Editing a nanobody against transcription factor E

The target was transcription factor E from Thermoprotei, possibly a single domain of it: MPENVVPNDPLEEFISKMATNPSLLIFRFLAKENSEATEDTLSEKLGMSKNLVRKLLYKLHDINVVVYRRVRDEETNYYIYYWKINWEGLAATLLERKKEVLKKLKEKAASEEGKVGIYYCKKCGREYTFDEALENDFRCKICNEPLEFTQKGKYEEFLQKYIKKLEEEIKIESERNYGS

The starting binder was a nanobody: DVQLVESGGGLVQPGGSLRLSCAASGRTSSDYAMGWFRQAPGKEREFVVAIDSYGFIDDAVSLEGRFTISRDNAKNTVYLQINSLRPEDTAVYYCASGEGDLPYGRFTPESADYWGQGTLVTVSS

Co-folded model of the target and the binder:
Amino acid sequence: MPENVVPNDPLEEFISKMATNPSLLIFRFLAKENSEATEDTLSEKLGMSKNLVRKLLYKLHDINVVVYRRVRDEETNYYIYYWKINWEGLAATLLERKKEVLKKLKEKAASEEGKVGIYYCKKCGREYTFDEALENDFRCKICNEPLEFTQKGKYEEFLQKYIKKLEEEIKIESERNYGS
Amino acid sequence: DVQLVESGGGLVQPGGSLRLSCAASGRTSSDYAMGWFRQAPGKEREFVVAIDSYGFIDDAVSLEGRFTISRDNAKNTVYLQINSLRPEDTAVYYCASGEGDLPYGRFTPESADYWGQGTLVTVSS
């Protein structure tokens, strides 16, 4: 059973890395129901002991994936805890991570600006600058094969396309989180 | 083989405060919940407050937050701070510990594995 829990998307990958794979079962149940659940309900529906459910809920709570509220139970003199996914907190967290990735991509694109291209060996894949290729008569230092050239523009074009895509996602998600 | 020893009980005035201690001997406290129950004359033992191995605190609804638990893992000791004491708080206060099945769940008299001998708190009228 534990080996069958595989993350399906980037949010689930985040949860799996920061908590545990079994906590994905709790996340999926809460996401599917799109409502609150008690620990008793989670234990019953997921076939987990209450002890395990609470441990997993705490791990999810520590990484801001779930929140709870508590309600008085006058009959038992204990509180009842209702857990739900923290969609607002998660949306903000993922948006900030996207902004950080965008910043790093822009820095990478800037550092690549002005570079002509790269020489490479088709046989072994080693890469050489113009000066390095010139030093060895445009042949691979290991394979002695003629080096091939690829212009930097293809790599820079790929970076710019990905930057544009990420900028659009951030714009859309920022408007959604703003509320209207 | 955990032993629990309560201390700090005594006679106090209404509105006063008292701090109870429960020293645990034995294994590390990282794997169990600890808590306090009380029993007034002629009544059943009732839950007061507990703290689990992750530091989560759960308290009794009826006590309106006047009871606060804290844990000192270095001393293997839990404390119960009782504020705004009332005559109805007069009881024997018991420290309890639960290993295995319940360090993370609802702490009940049936789930506790170890009990202290109790310490009497009397609130004069």
């Amino acid at each position: 059973m534990p080996e069958n829990v595989v993350p399906n998307d980037p949010l689930e990958e985040f949860i799996s890395k920061m908590a545990t794979n079994p906590s994905l079962l709790i996340f999926r149940f809460l996401a599917k129901e799109n409502s609150e659940a008690t620990e008793d309900t989670l234990s019953e529906k997921l076939g987990m002991s209450k002890n395990l459910v609470r441990k997993l809920l705490y791990k999810l709570h520590d990484i801001n994936v779930v929140v709870y509220r508590r309600v008085r139970d006058e009959e038992t003199n204990y509180y009842i805890y209702y857990w739900k996914i923290n969609w607002e907190g998660l949306a903000a967290t993922l948006l900030e991570r996207k902004k950080e990735v965008l910043k790093k991509l822009k820095e990478k694109a800037a550092s690549e600006e002005g570079k002509v291209g790269i020489y490479y060996c088709k046989k072994c894949g080693r890469e050489y600058t113009f000066d390095e290729a010139l030093e060895n008569d445009f042949r691979c230092k290991i394979c002695n094969e003629p080096l091939e050239f690829t212009q930097k523009g293809k790599y820079e074009e790929f970076l710019q396309k990905y930057i544009k895509k990420l900028e659009e996602e951030i714009k859309i998600e920022s408007e959604r989180n703003y509320g209207s | 083989d955990v032993q629990l020893v309560e201390s700090g009980g005594g006679l106090v005035q209404p509105g006063g405060s008292l701090r109870l201690s429960c020293a645990a001997s034995g294994r590390t406290s990282s794997d169990y919940a600890m808590g306090w129950f009380r029993q007034a004359p002629g009544k059943e033992r009732e839950f007061v407050v507990a703290i689990d191995s992750y530091g989560f605190i759960d308290d009794a609804v009826s006590l309106e937050g006047r009871f606060t638990i804290s844990r000192d893992n270095a001393k293997n000791t839990v404390y119960l701070q009782i504020n705004s004491l009332r005559p109805e708080d007069t009881a024997v206060y018991y420290c309890a510990s639960g290993e295995g099945d319940l360090p993370y769940g609802r702490f009940t008299p049936e789930s506790a594995d170890y009990w202290g001998q109790g310490t009497l708190v009397t609130v004069s009228s």

Numbering runs sequentially along each chain and follows no antibody scheme. The structures were modeled and the outcomes computed, so every effect on binding is a prediction.

The site had a helical side, with target R54, K55 and Y58, and a strand side, with target R70, R72 and the stretch from N77 to Y81. The binder's CDR2 spanned both: Y54 and F56 lay against target Y58, while D58 and D59 reached the strands. Framework residues F47, V61 and S62 gathered around target N77 and Y78, and CDR3 also met target Y78. Each mutant was built on the best design so far, the incumbent, and compared with it.

The first mutant was F56I/Y104V/R106I. In CDR2, F56 had rested against target R54, Y58 and Y81; in CDR3, Y104 had grazed target R54 and R106 had leaned on target Y78. With these edits, the nanobody was predicted to bind less readily. It could not be placed reliably on the target, so contacts could not show which edit did the harm.

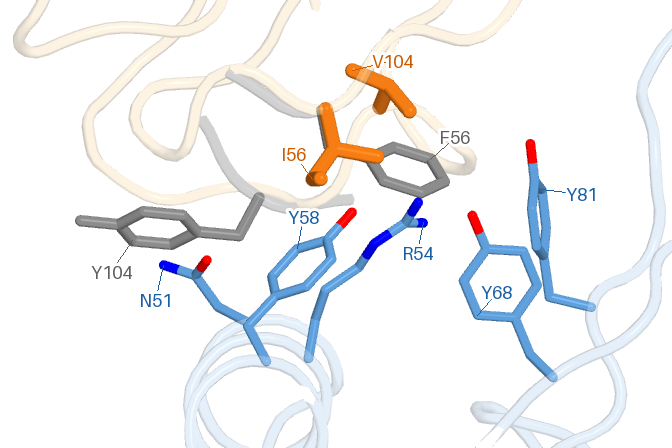
F56I and Y104V laid onto the earlier pose, with old side chains gray, new ones orange, and target N51, R54, Y58, Y68 and Y81 blue. Dashes in these pictures mark polar contacts in a single prediction; the text follows the consensus of the predictions, so the two can differ.

D59M/R106I replaced two charged residues with hydrophobic ones. D59 had formed a salt bridge with target R70, and R106 had lain against target Y78. Carrying this pair, the binder was expected to attach less firmly. No dependable pose emerged, and either loss could have mattered.

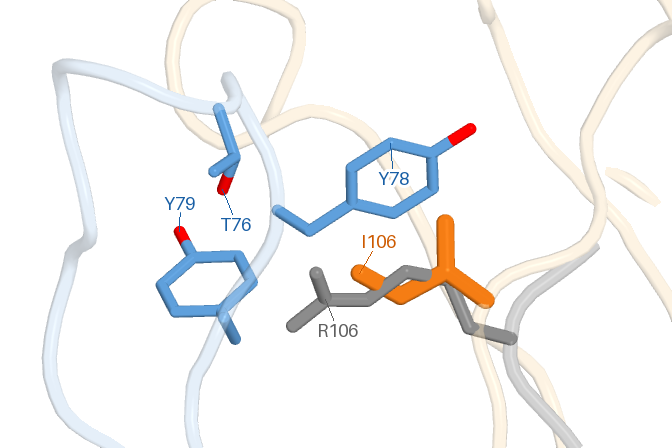
R106I laid onto the earlier pose, near target T76, Y78 and Y79.

D58F/Y104R/R106V changed the aspartate that hydrogen-bonded to target Y81, along with the CDR3 residues beside target R54 and Y78. With all three made, binding was likely to be poorer, and the binder's placement was uncertain. Every mutant so far had removed R106, which made it a suspect, though none had isolated it.

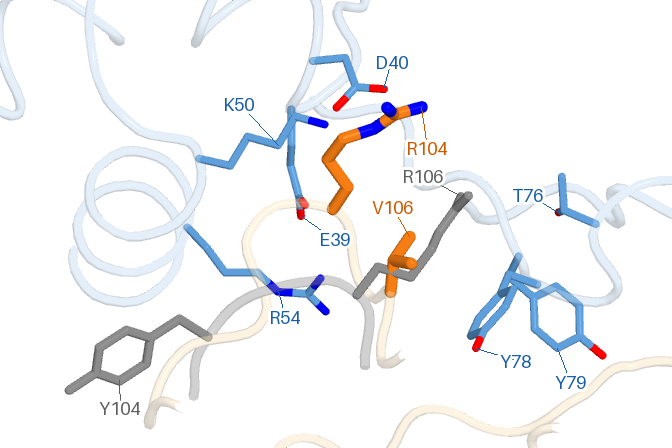
Y104R and R106V laid onto the earlier pose, with target residues including K50, R54 and Y78.

Y104N altered only the tyrosine that grazed target R54. This variant showed better predicted binding and became the incumbent. N104 settled against target D40, the G105 backbone hydrogen-bonded to target R54, and R106 bonded to target T76. In exchange, Y54 left target Y58 and V61 lost a backbone bond to target R72. A small polar residue probably let CDR3 seat more closely on this charged surface.

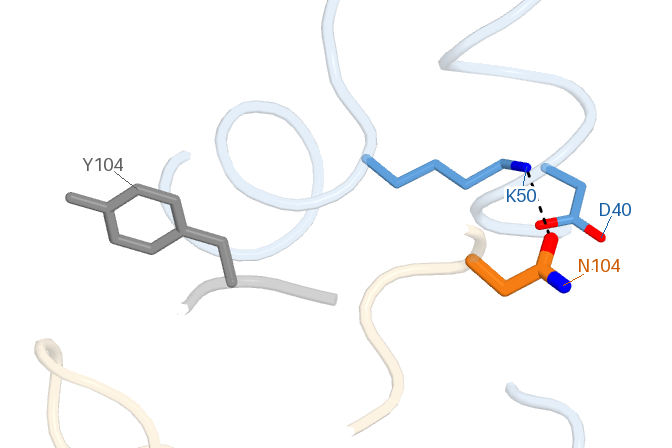
Y104N beside target D40 and K50, with the old binder laid onto the new pose.

R106E reversed the charge of the residue that now touched target T76 and Y78. The swap left a weaker binder in the prediction. E106 found a salt bridge with target K50, but the arginine's contacts disappeared, as did the bond from G105 to target R54. The new ion pair and some added packing elsewhere apparently did not repay those losses.

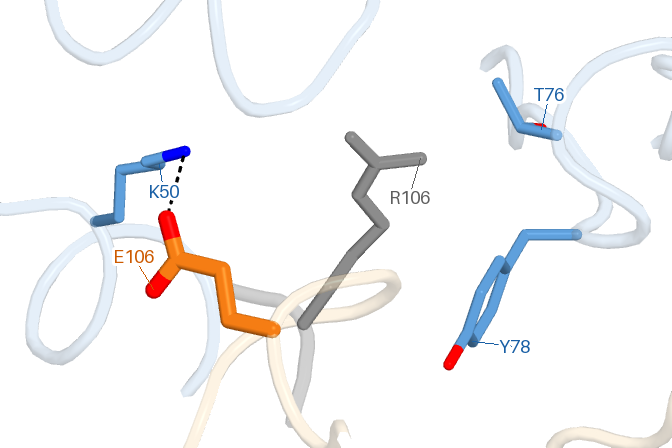
R106E with target K50, T76 and Y78.

N104L put leucine in place of the asparagine lying against target D40. The nanobody was now predicted to bind far less readily, and it had no trustworthy pose. Since the two side chains are similar in size, the amide's polarity probably mattered beside the target's carboxylate.

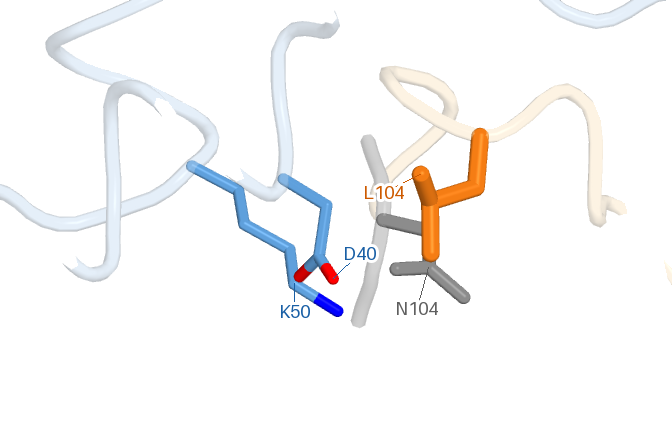
N104L with target D40 and K50.

N104W/G105Q enlarged both the residue on target D40 and the glycine whose backbone bonded to target R54. Carrying these edits, the binder was expected to attach much less firmly. It could not be positioned with confidence. The indole may have crowded the loop, or the loop may have needed glycine's backbone freedom.

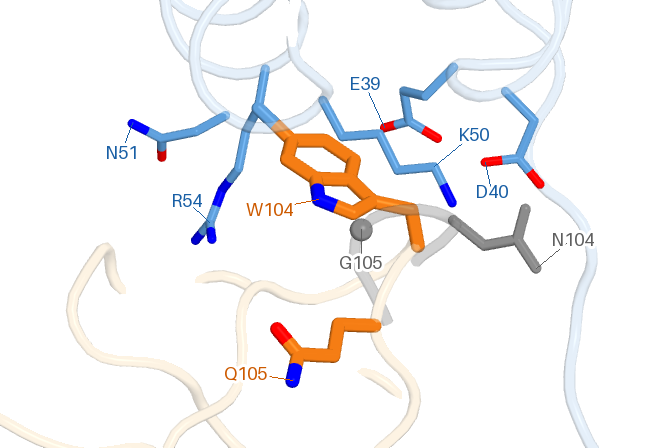
N104W/G105Q with target E39, D40, K50, N51 and R54.

R106S shortened the arginine that bonded to target T76 and lay along target Y78. With this edit alone, binding was likely to be far poorer, and no reliable pose remained. Serine can hydrogen-bond, but it presumably lacked the reach to serve the threonine while covering the tyrosine ring.

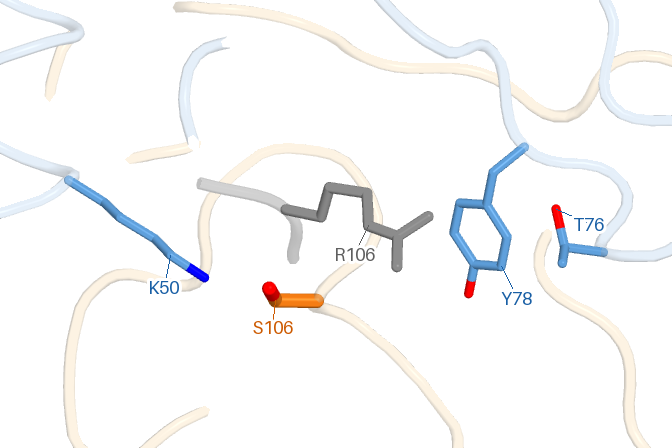
R106S with target K50, T76 and Y78.

F107Y added a hydroxyl to a CDR3 residue whose backbone hydrogen-bonded to target Y78. The variant showed poorer computed binding, with its placement unresolved. The contacts did not explain this, since tyrosine could offer the same backbone bond.

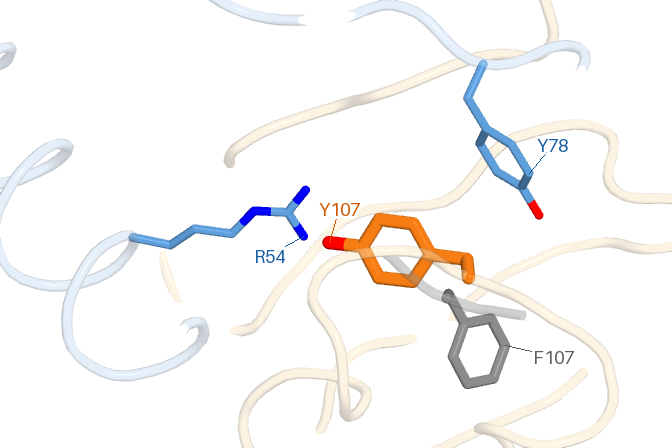
F107Y with target R54 and Y78.

F56M/D58N returned to CDR2. F56 had rested on target R54, Y58 and Y81, while the incumbent's D58 paired with target R54 and bonded to target Y81. With both swapped in, predicted binding ended up about level with the incumbent, which stayed. M56 lay among target Y58, Y81 and W83, and N58 touched target Y78 and bonded to the backbone of target Y79. CDR3 lost its bonds to target R54 and T76, so gains and losses may have cancelled.

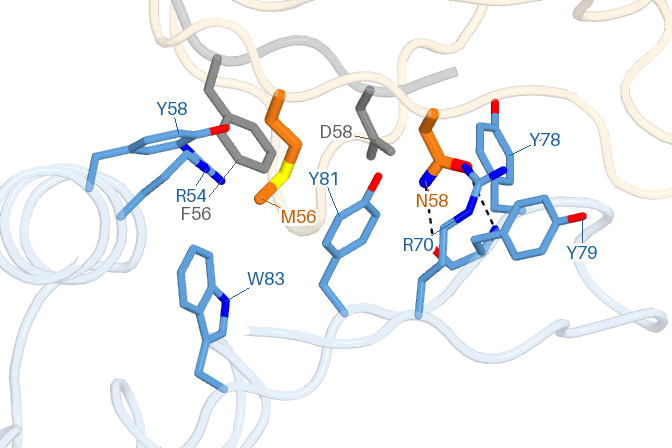
F56M/D58N with target R54, Y58, R70, Y78, Y79, Y81 and W83.

D59S replaced the carboxylate paired with target R70. The nanobody was predicted to bind much as before, and the edit was not kept. S59 only brushed target N77 and Y79, but framework E64 took up a salt bridge with target R70 and a hydrogen bond to target Y79. A nearby acid seemed able to stand in for D59.

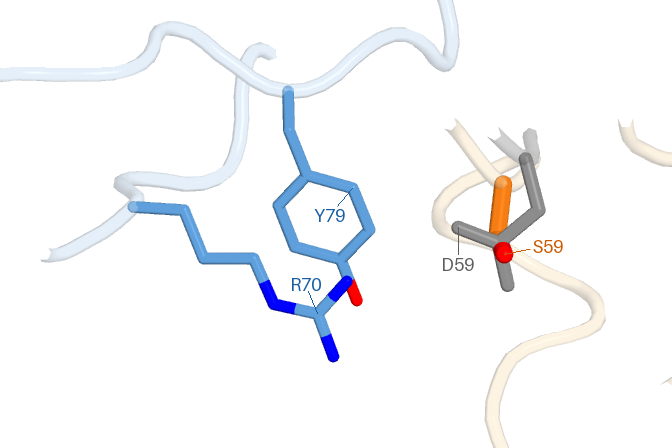
D59S with target R70 and Y79.

N104R put a long, positive side chain where asparagine met target D40. Carrying it, the binder was expected to attach less firmly. The arginine formed no salt bridge with that aspartate and merely grazed target R54. Fit seemed to matter more here than complementary charge.

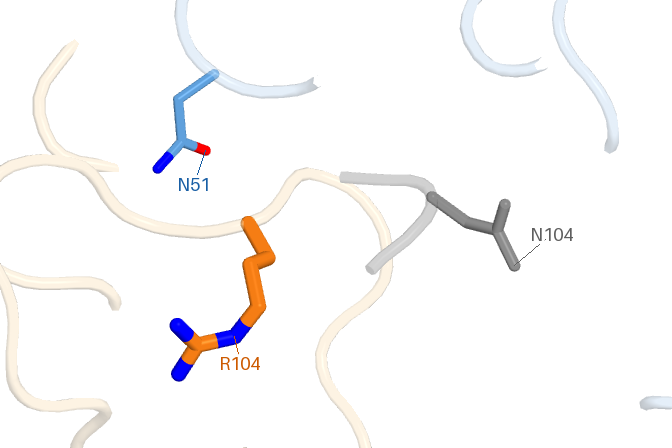
N104R near target N51, with the old binder laid onto the new pose.

A33V/D58N/D59V combined a CDR1 edit, at a position without steady target contact, with replacement of the acids paired with target R54 and R70. With these made, binding was likely to be better, and the mutant became the incumbent. V33 still made no steady contact, N58 kept its hold on target Y81, and V59 only skimmed target R70 and Y79. Binder D52 and Y54 closed on target Y58, D52 with a hydrogen bond, while F56 left target R54. Better enclosure of that tyrosine may explain the gain, though no single edit could be credited.

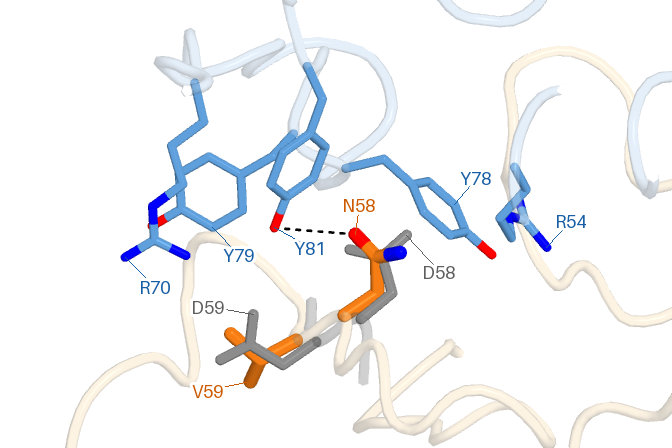
D58N and D59V with target R54, R70, Y78, Y79 and Y81.

F56S exchanged the ring now sitting among target Y58, Y68 and Y81 for a hydroxyl. The variant showed far poorer predicted binding and gave no dependable pose. Serine was probably too small and polar to fill the space between those tyrosines.

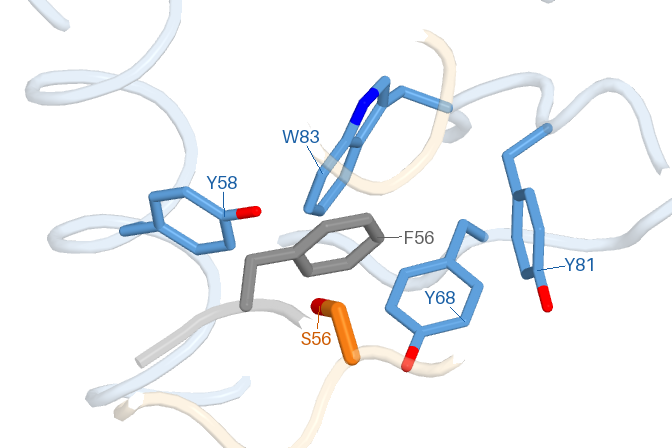
F56S with target Y58, Y68, Y81 and W83.

D101S changed a CDR3 aspartate that touched target K50 and hydrogen-bonded to both the backbone and side chain of target N51. The swap gave a weaker binder in the model. S101 bonded to target R54 instead, and L102 and P103 gained contacts with target Y58, but N104 lost its grip on target D40. The aspartate may have held the loop in a more favorable position.

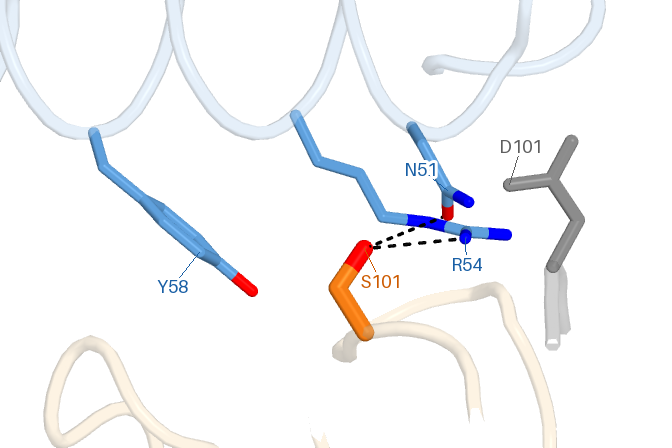
D101S with target N51, R54 and Y58, the old binder laid onto the new pose.

F56M/V59N altered the ring among target Y58, Y68 and Y81 and the valine skimming target R70 and Y79. The nanobody was now predicted to bind more readily, and it became the incumbent. The pose shifted. M56 kept those tyrosines and added target W83, while N59 hydrogen-bonded to target R70 and rested on target Y79. Binder Y54 left target K55 and bonded to target H61 and D62. Flexible methionine plausibly suited the aromatic cluster, and the amide offered arginine a partner, but their contributions could not be separated.

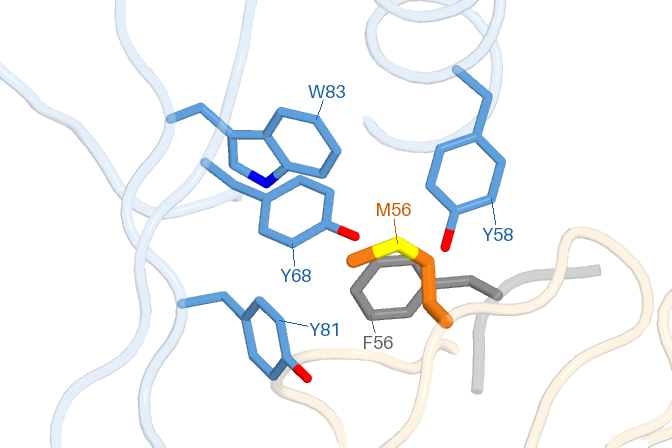
F56M with target Y58, Y68, Y81 and W83.

I57V/L102V trimmed two residues that bonded through their backbones, I57 in CDR2 to target Y81 and L102 in CDR3 to target Y58. Carrying both, the binder was expected to attach about as firmly, so the incumbent stayed. V57 kept its bond and added one to target R70, whereas V102 lost steady contact. R106 gained a salt bridge with target D40 as E64 lost one with target R72, apparently an even trade.

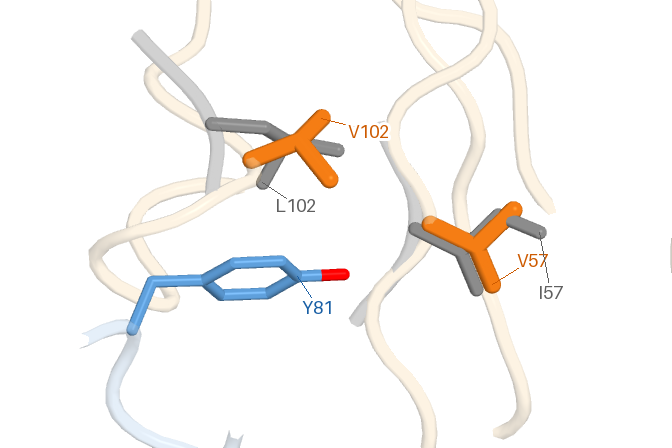
I57V/L102V with target Y81.

G100E/P103I changed a CDR3 glycine that grazed target R54 and a proline lying on target E39 and Y81. With these made, binding was likely to be comparable, and neither was kept. Both new residues touched the target only lightly, and N104 lost contacts with target E39 and Y81. A salt bridge from R106 to target D40 and packing of D52 on target Y58 may have compensated, although R106 also approached the positive charge of target K50.

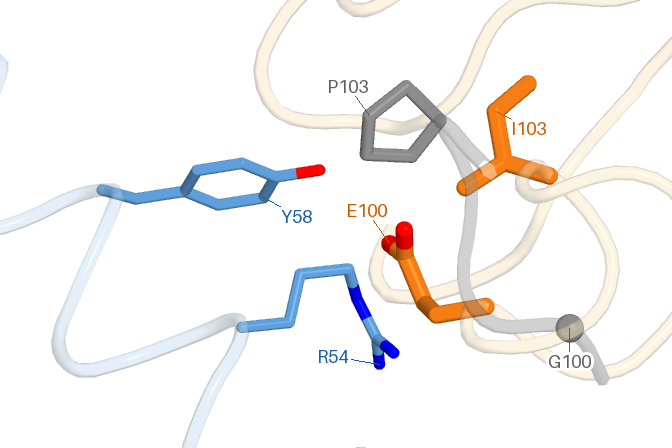
G100E/P103I with target R54 and Y58, the old binder laid onto the new pose.

The best design overall came from the F56M/V59N mutant and differed from the start by A33V/F56M/D58N/D59N/Y104N: DVQLVESGGGLVQPGGSLRLSCAASGRTSSDYVMGWFRQAPGKEREFVVAIDSYGMINNAVSLEGRFTISRDNAKNTVYLQINSLRPEDTAVYYCASGEGDLPNGRFTPESADYWGQGTLVTVSS

Its predicted binding was far better than the starting nanobody's, though confidence in the modeled interface was only moderate.

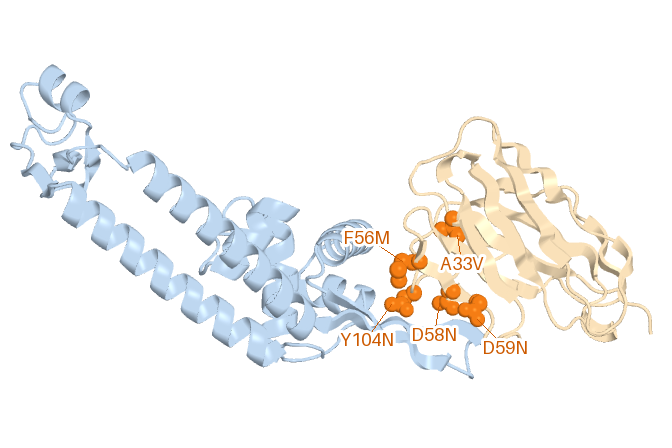
The final complex, with the target pale blue, the binder pale orange and side chains that differ from the start as orange spheres.

The predictions favored a binder that covered the target's aromatic residues and made polar contacts around them. In CDR2, that meant a sizeable hydrophobic side chain at 56, methionine or phenylalanine, against target Y58, Y68 and Y81, with D52 and Y54 bonding to the helical side. Positions 58 and 59 did not need negative charge, and asparagine served at both. Framework F47, V61 and S62 held the strand around target N77 and Y78 in both the first and final models, though they were never varied.

In CDR3, the predictions favored a compact, polar asparagine at 104, arginine at 106 along target T76 and Y78, aspartate at 101 and phenylalanine at 107. Positions 100, 102 and 103 tolerated the paired edits tried. The changes to avoid were serine at 56, 101 or 106, glutamate at 106, tyrosine at 107, and a hydrophobic or bulky residue at 104. A new salt bridge was not by itself a sign of better predicted binding.